Interviewer: How does the starting design sit on its target? It is an antibody Fv, and the target is a Rho termination factor-like N-terminal domain-containing protein from Micromonospora, possibly just one domain of it.

Target sequence: MNGRDATADAVDRLATMASRAEGTAYLSPWPLRDLRELAAELGLRGVGALRKAELVERLVEHTIGYRLTSTALRRR

Starting design: VH: QITLKESGPTLVKPTQTLTLTCTFSGFSLSTGPGRDSWIRQPPGKALEWLASILWDDKKSYNPSLKSRLTVTKDTSKNQVVLTMTNMDPVDTATYYCARALDPDEEYWGQGTLVTVSS VL: DIQMTQSPSSLSTSVGDRVTITCRASQDIDEYFAWYQQKPGKAPKLLIYDADNLKSGVASRFSGSGSGTDFTFTISSLQPEDVATYFCQQLYSDPLTFGQGTKLEIK

Computed backbone of the complex, before any changes:
Amino acid sequence: MNGRDATADAVDRLATMASRAEGTAYLSPWPLRDLRELAAELGLRGVGALRKAELVERLVEHTIGYRLTSTALRRR
Amino acid sequence: QITLKESGPTLVKPTQTLTLTCTFSGFSLSTGPGRDSWIRQPPGKALEWLASILWDDKKSYNPSLKSRLTVTKDTSKNQVVLTMTNMDPVDTATYYCARALDPDEEYWGQGTLVTVSS
Amino acid sequence: DIQMTQSPSSLSTSVGDRVTITCRASQDIDEYFAWYQQKPGKAPKLLIYDADNLKSGVASRFSGSGSGTDFTFTISSLQPEDVATYFCQQLYSDPLTFGQGTKLEIK
Repeated sequence: MNGRDATADAVDRLATMASRAEGTAYLSPWPLRDLRELAAELGLRGVGALRKAELVERLVEHTIGYRLTSTALRRR
Repeated sequence: QITLKESGPTLVKPTQTLTLTCTFSGFSLSTGPGRDSWIRQPPGKALEWLASILWDDKKSYNPSLKSRLTVTKDTSKNQVVLTMTNMDPVDTATYYCARALDPDEEYWGQGTLVTVSS
Repeated sequence: DIQMTQSPSSLSTSVGDRVTITCRASQDIDEYFAWYQQKPGKAPKLLIYDADNLKSGVASRFSGSGSGTDFTFTISSLQPEDVATYFCQQLYSDPLTFGQGTKLEIK
């Protein structure tokens, strides 16, 4: 269950990060197996053909990118 | 059943531009994720990746050839198109298109030999 | 660019023998790694994905192992239909790169 524990912690940590660069630095060291597990936990589909950097970017955009866009809209 | 077929000229003169078309059957390029790639193989040599285009239209190119390559997708014709400028005899190779959906789900065309000769 | 150094470049052995082919990446690529079989005049055929997972429909005598920089491909008992060239590929980052291949022959 270590992968699931790391995934749950990662979701929480990504939810609080201030920038995409921070998220990228956090996920880039992750092994493929853990990145695929994180993607599954987040309900992210169609990522099986992505290279390492593309998979990390997709995960960052799905978590941090979405929140930054939503926060900017709400400040209106 | 998904199939891919490369089409285009088989003989090209040096300096000319090569245009190759990959036509998909049994699948629509307008839907679903995937990575479509062009790979070539000179006779008796290793495979060399040329370019890819993702389902969201993001493109990537082999840096050593980037100035000569353009990859595009025409979803209305269910095609992926490669253009390669300034052809040279060293570019003689079998050119393949391939589609990757998942790590274990990959489709290749049969390949087309392109000879560059004066 | 990530270089894939494959060995041996050719191998001649007998039906029923165990075959081992190795591939080394010039940097850590985790399990972003695949093995292909290619017969003359044909496109490559995927055998092993993510370093050690057998593709559906591929014979169980084929296997792969490794992670990071050192990868091994094994045929447990060589069959006549296994005569082909075998390639490794890294899928970690662009440009995607392939090993030079191992030509496998009988005898």

Designer: All the structures and outcomes here are computed, and none is confirmed by experiment. HC and LC mark the binder's heavy and light chains, each numbered sequentially rather than by an antibody scheme.

The Fv covers helices and loops rich in positive charge. LC Glu31, LC Asp50 and LC Asp94 form salt bridges with target Arg33, Arg36 and Arg51, respectively, while LC Tyr32 lies against target Leu32 and Lys52. HC Arg35 and HC Lys58 pair with target Glu54 and Glu57, and HC Leu54 meets target Leu50.

Interviewer: What happens with tyrosine in place of LC Asp30?

Designer: A large predicted loss. The aspartate, in CDR-L1, hydrogen-bonds to the backbone of target Leu32. The tyrosine variant cannot be placed reliably, so its contacts are unknown, but a bulky ring probably cannot reproduce that short polar link.

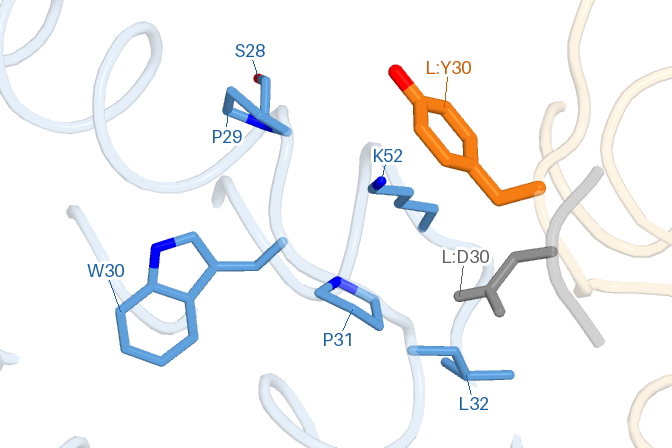
Tyrosine (orange) in place of LC Asp30 (gray), with target residues including Pro31, Leu32 and Lys52 in blue. These views use one predicted model apiece and draw its polar contacts as dashes; some don't hold up in repeat predictions, and the text doesn't count them.

Interviewer: And arginine in place of HC Leu54?

Designer: That also brings a large predicted loss. This CDR-H2 leucine rests against target Leu50, and with arginine no dependable arrangement emerges. I infer that a positive charge suits neither the greasy contact nor the basic surface around it.

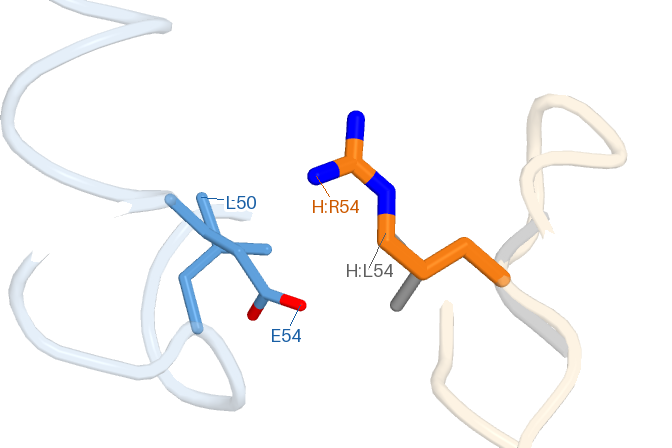
Arginine in place of HC Leu54, overlaid on the earlier design's pose, with target Leu50 and Glu54.

Interviewer: What about methionine in place of LC Asp50?

Designer: The predicted loss is large. Methionine cannot keep this CDR-L2 residue's salt bridge to target Arg36 and is a poor hydrogen-bond partner. The variant's position is uncertain, but leaving that arginine without a polar partner is a plausible cause.

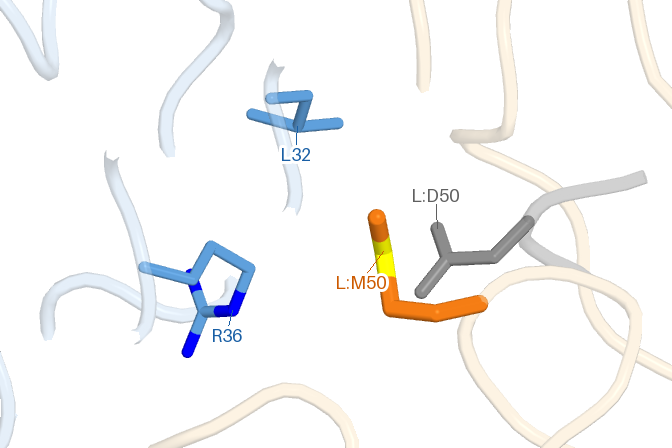
Methionine in place of LC Asp50, with target Leu32 and Arg36.

Interviewer: How does tryptophan in place of LC Asp30 fare?

Designer: It gives a large predicted loss, with no trustworthy placement. Both aromatic replacements fare alike, which suggests that the backbone at target Leu32 prefers a compact hydrogen-bond acceptor.

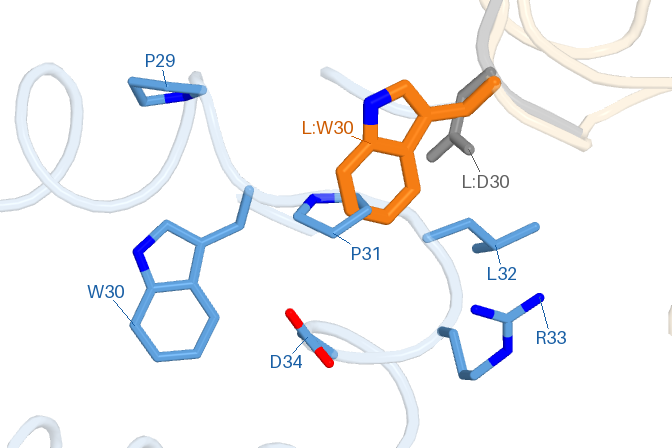
Tryptophan in place of LC Asp30, overlaid on the earlier design's pose, with target Pro31, Leu32 and Arg33.

Interviewer: The next step is lysine in place of LC Tyr32. What follows?

Designer: A large predicted loss, so the starting design remains the current lead. The CDR-L1 ring lies against target Leu32 and Lys52. Lysine's contacts are unresolved, but it gives up that broad surface and may be repelled by target Lys52.

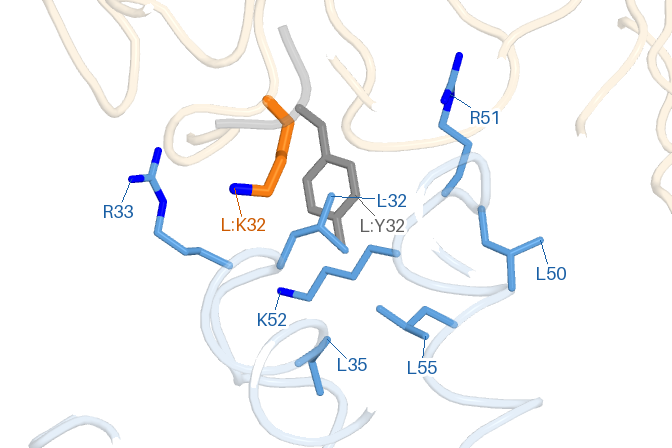
Lysine in place of LC Tyr32, with target Leu32, Arg51 and Lys52.

Interviewer: And threonine in place of HC Gly32?

Designer: This is a predicted gain, and the variant becomes the current lead. Neither residue at this CDR-H1 position keeps a consistent contact with the target, and neighboring HC Pro33 loses its contact with target Gly46. The contacts therefore don't explain the gain. Threonine might restrict a flexible loop, but that is conjecture.

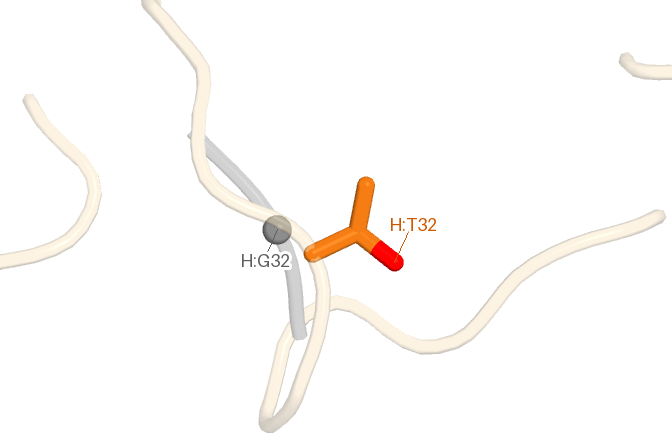
Threonine in place of HC Gly32, with no target residue near enough to be drawn.

Interviewer: What does aspartate in place of LC Glu31 do?

Designer: Against the current lead, it causes a large predicted loss. The CDR-L1 glutamate lies along target Arg33 and forms a salt bridge with it. Aspartate keeps the charge but is one carbon shorter, so reach may matter, though the variant's structure is too uncertain to confirm that.

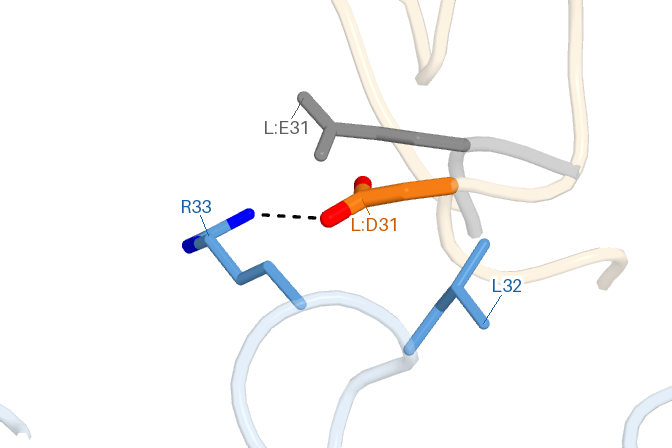
Aspartate in place of LC Glu31, with target Leu32 and Arg33.

Interviewer: What about glycine in place of LC Tyr32?

Designer: Another large predicted loss, and the complex has no convincing arrangement. Glycine removes the side chain that covers target Leu32 and Lys52. Since it adds no charge, the missing ring is the simplest explanation shared with the lysine variant.

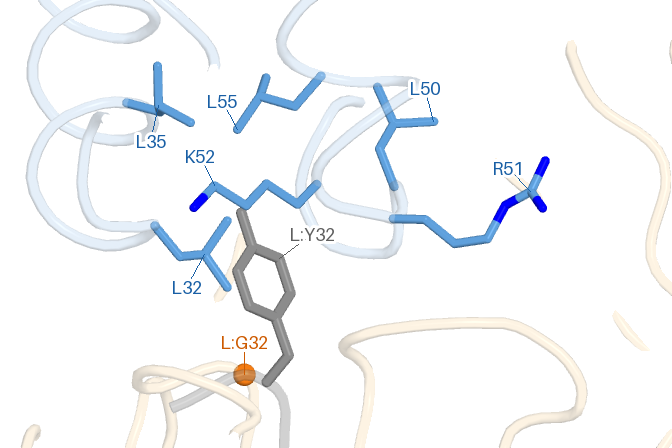
Glycine in place of LC Tyr32, with target Leu32, Lys52 and Leu55.

Interviewer: What is the effect of isoleucine in place of HC Asp102?

Designer: It shows a large predicted loss. This CDR-H3 aspartate only grazes target Gly48, and the isoleucine variant cannot be positioned with confidence, so the contacts offer little explanation. A branched, greasy side chain might disturb the loop's shape.

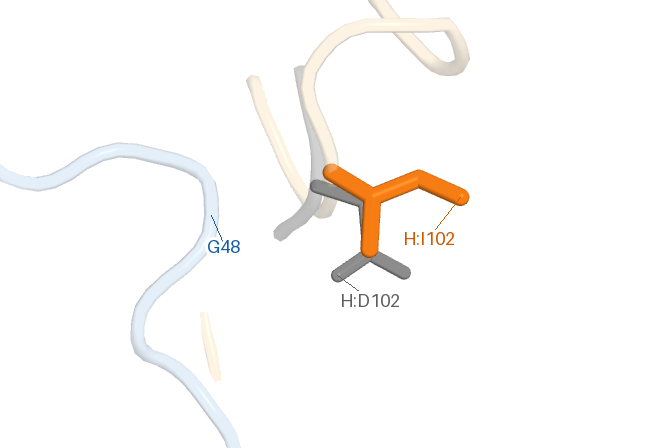
Isoleucine in place of HC Asp102, with target Gly48.

Interviewer: And tryptophan in place of LC Tyr32?

Designer: That yields a predicted gain and joins HC Thr32 in the current lead. Tryptophan keeps the contacts with target Leu32 and Lys52 and extends to target Arg51 and Leu55. LC Asp50 also comes to rest against target Leu32. The larger ring seems to suit a patch built from leucines and the hydrocarbon stems of basic residues.

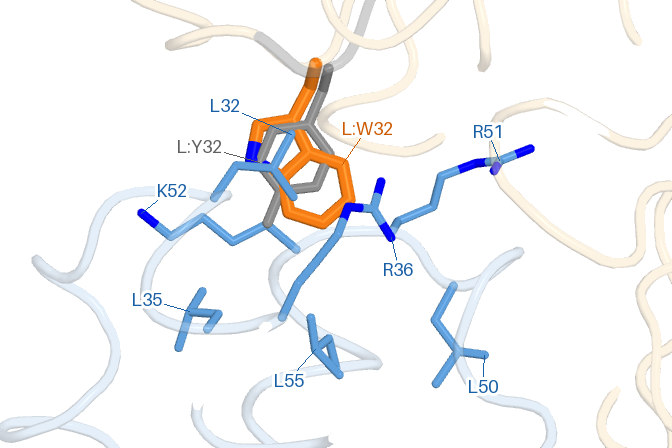
Tryptophan in place of LC Tyr32, with target Leu32, Arg51, Lys52 and Leu55.

Interviewer: What about threonine in place of LC Leu96?

Designer: A predicted gain, so the current lead takes on this substitution too. Both side chains at this CDR-L3 position touch target Arg51, leaving the reason unclear. A smaller, more polar neighbor may suit the charged arginine better.

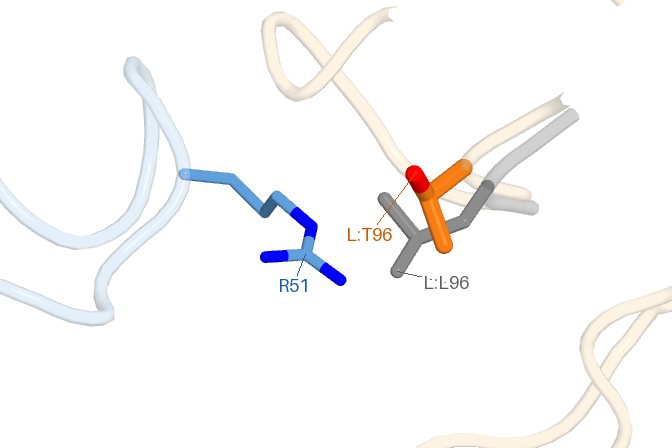
Threonine in place of LC Leu96, with target Arg51.

Interviewer: And threonine in place of LC Ser93?

Designer: The prediction is essentially unchanged, and serine stays. Either residue in this part of CDR-L3 merely brushes target Arg51, so the added methyl group appears to have little to do.

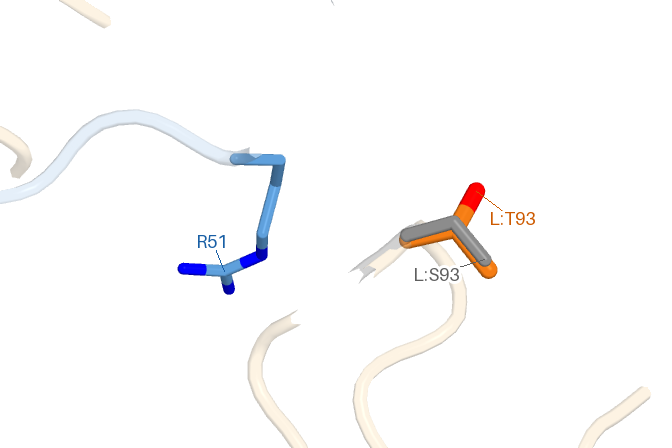
Threonine in place of LC Ser93, with target Arg51.

Interviewer: What does methionine in place of HC Leu54 do?

Designer: The prediction comes out about level, so leucine is kept. Methionine rests against target Leu50 just as leucine does. Together with the arginine result, that suggests hydrophobic character matters more here than exact shape.

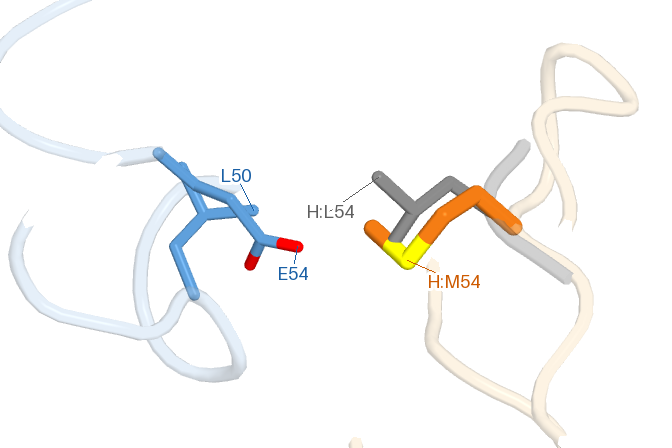
Methionine in place of HC Leu54, with target Leu50 and Glu54.

Interviewer: How about serine in place of LC Asp50?

Designer: There is no clear predicted gain or loss, and aspartate remains. Serine trades the salt bridge with target Arg36 for a hydrogen bond and gives up the contact with target Leu32. A polar partner may thus be enough, which would fit the methionine result at this position, although that variant lacks the substitutions since carried forward.

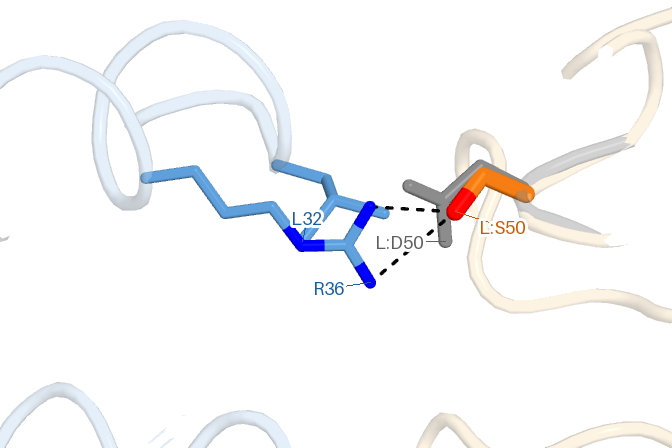
Serine in place of LC Asp50, with target Leu32 and Arg36.

Interviewer: And glutamate in place of HC Pro103?

Designer: The predicted effect is roughly neutral, so the current lead stands. Glutamate keeps this CDR-H3 position's contacts with target Arg36 and Gly48, adding a salt bridge to the former and a backbone hydrogen bond to the latter. HC Asp102 also gains a hydrogen bond to the backbone of target Gly48. Losing proline's rigidity, or stripping water from the new charge, may offset those bonds.

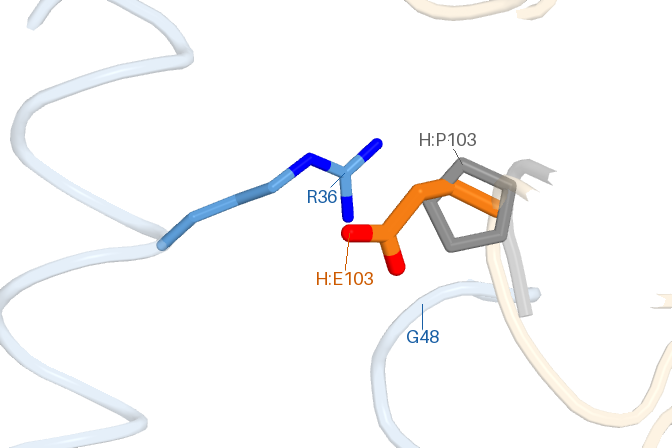
Glutamate in place of HC Pro103, with target Arg36 and Gly48.

Interviewer: Which design ranks highest overall?

Designer: The one with threonine in place of HC Gly32, tryptophan in place of LC Tyr32 and threonine in place of LC Leu96. It shows a large predicted gain over the start, with a confidently modelled interface.

Final design: VH: QITLKESGPTLVKPTQTLTLTCTFSGFSLSTTPGRDSWIRQPPGKALEWLASILWDDKKSYNPSLKSRLTVTKDTSKNQVVLTMTNMDPVDTATYYCARALDPDEEYWGQGTLVTVSS VL: DIQMTQSPSSLSTSVGDRVTITCRASQDIDEWFAWYQQKPGKAPKLLIYDADNLKSGVASRFSGSGSGTDFTFTISSLQPEDVATYFCQQLYSDPTTFGQGTKLEIK

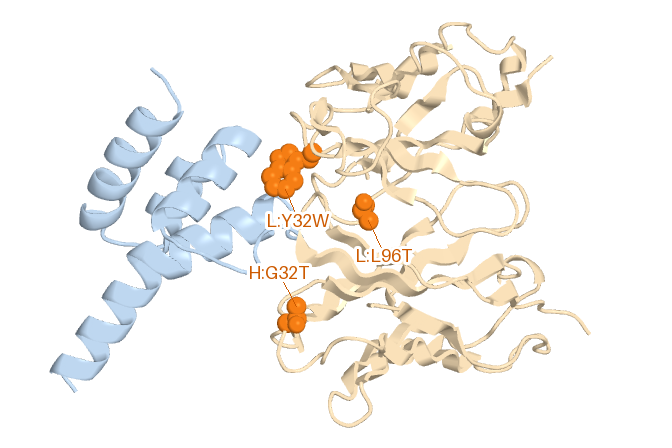
The whole final complex, with the target pale blue, the binder pale orange and the side chains that differ from the start as orange spheres.

Interviewer: What does this target want from a binder?

Designer: The predictions favor a broad aromatic ring at LC position 32, a compact acceptor at LC position 30 for the backbone of target Leu32, a polar partner at LC position 50 for target Arg36, and a hydrophobic residue at HC position 54 against target Leu50. They also favor threonine at HC position 32 and LC position 96, for less evident reasons.

Other contacts persist but are never varied: HC Arg35 with target Ala49 and Glu54, HC Trp55 with target Arg58, LC Tyr92 with target Lys52, and LC Asp94 with target Arg51.

The predictions argue against aromatics at LC position 30, removing the ring at LC position 32, methionine at LC position 50, arginine at HC position 54 and isoleucine at HC position 102. They also disfavor shortening LC Glu31, even though its salt bridge to target Arg33 is absent from the final interface.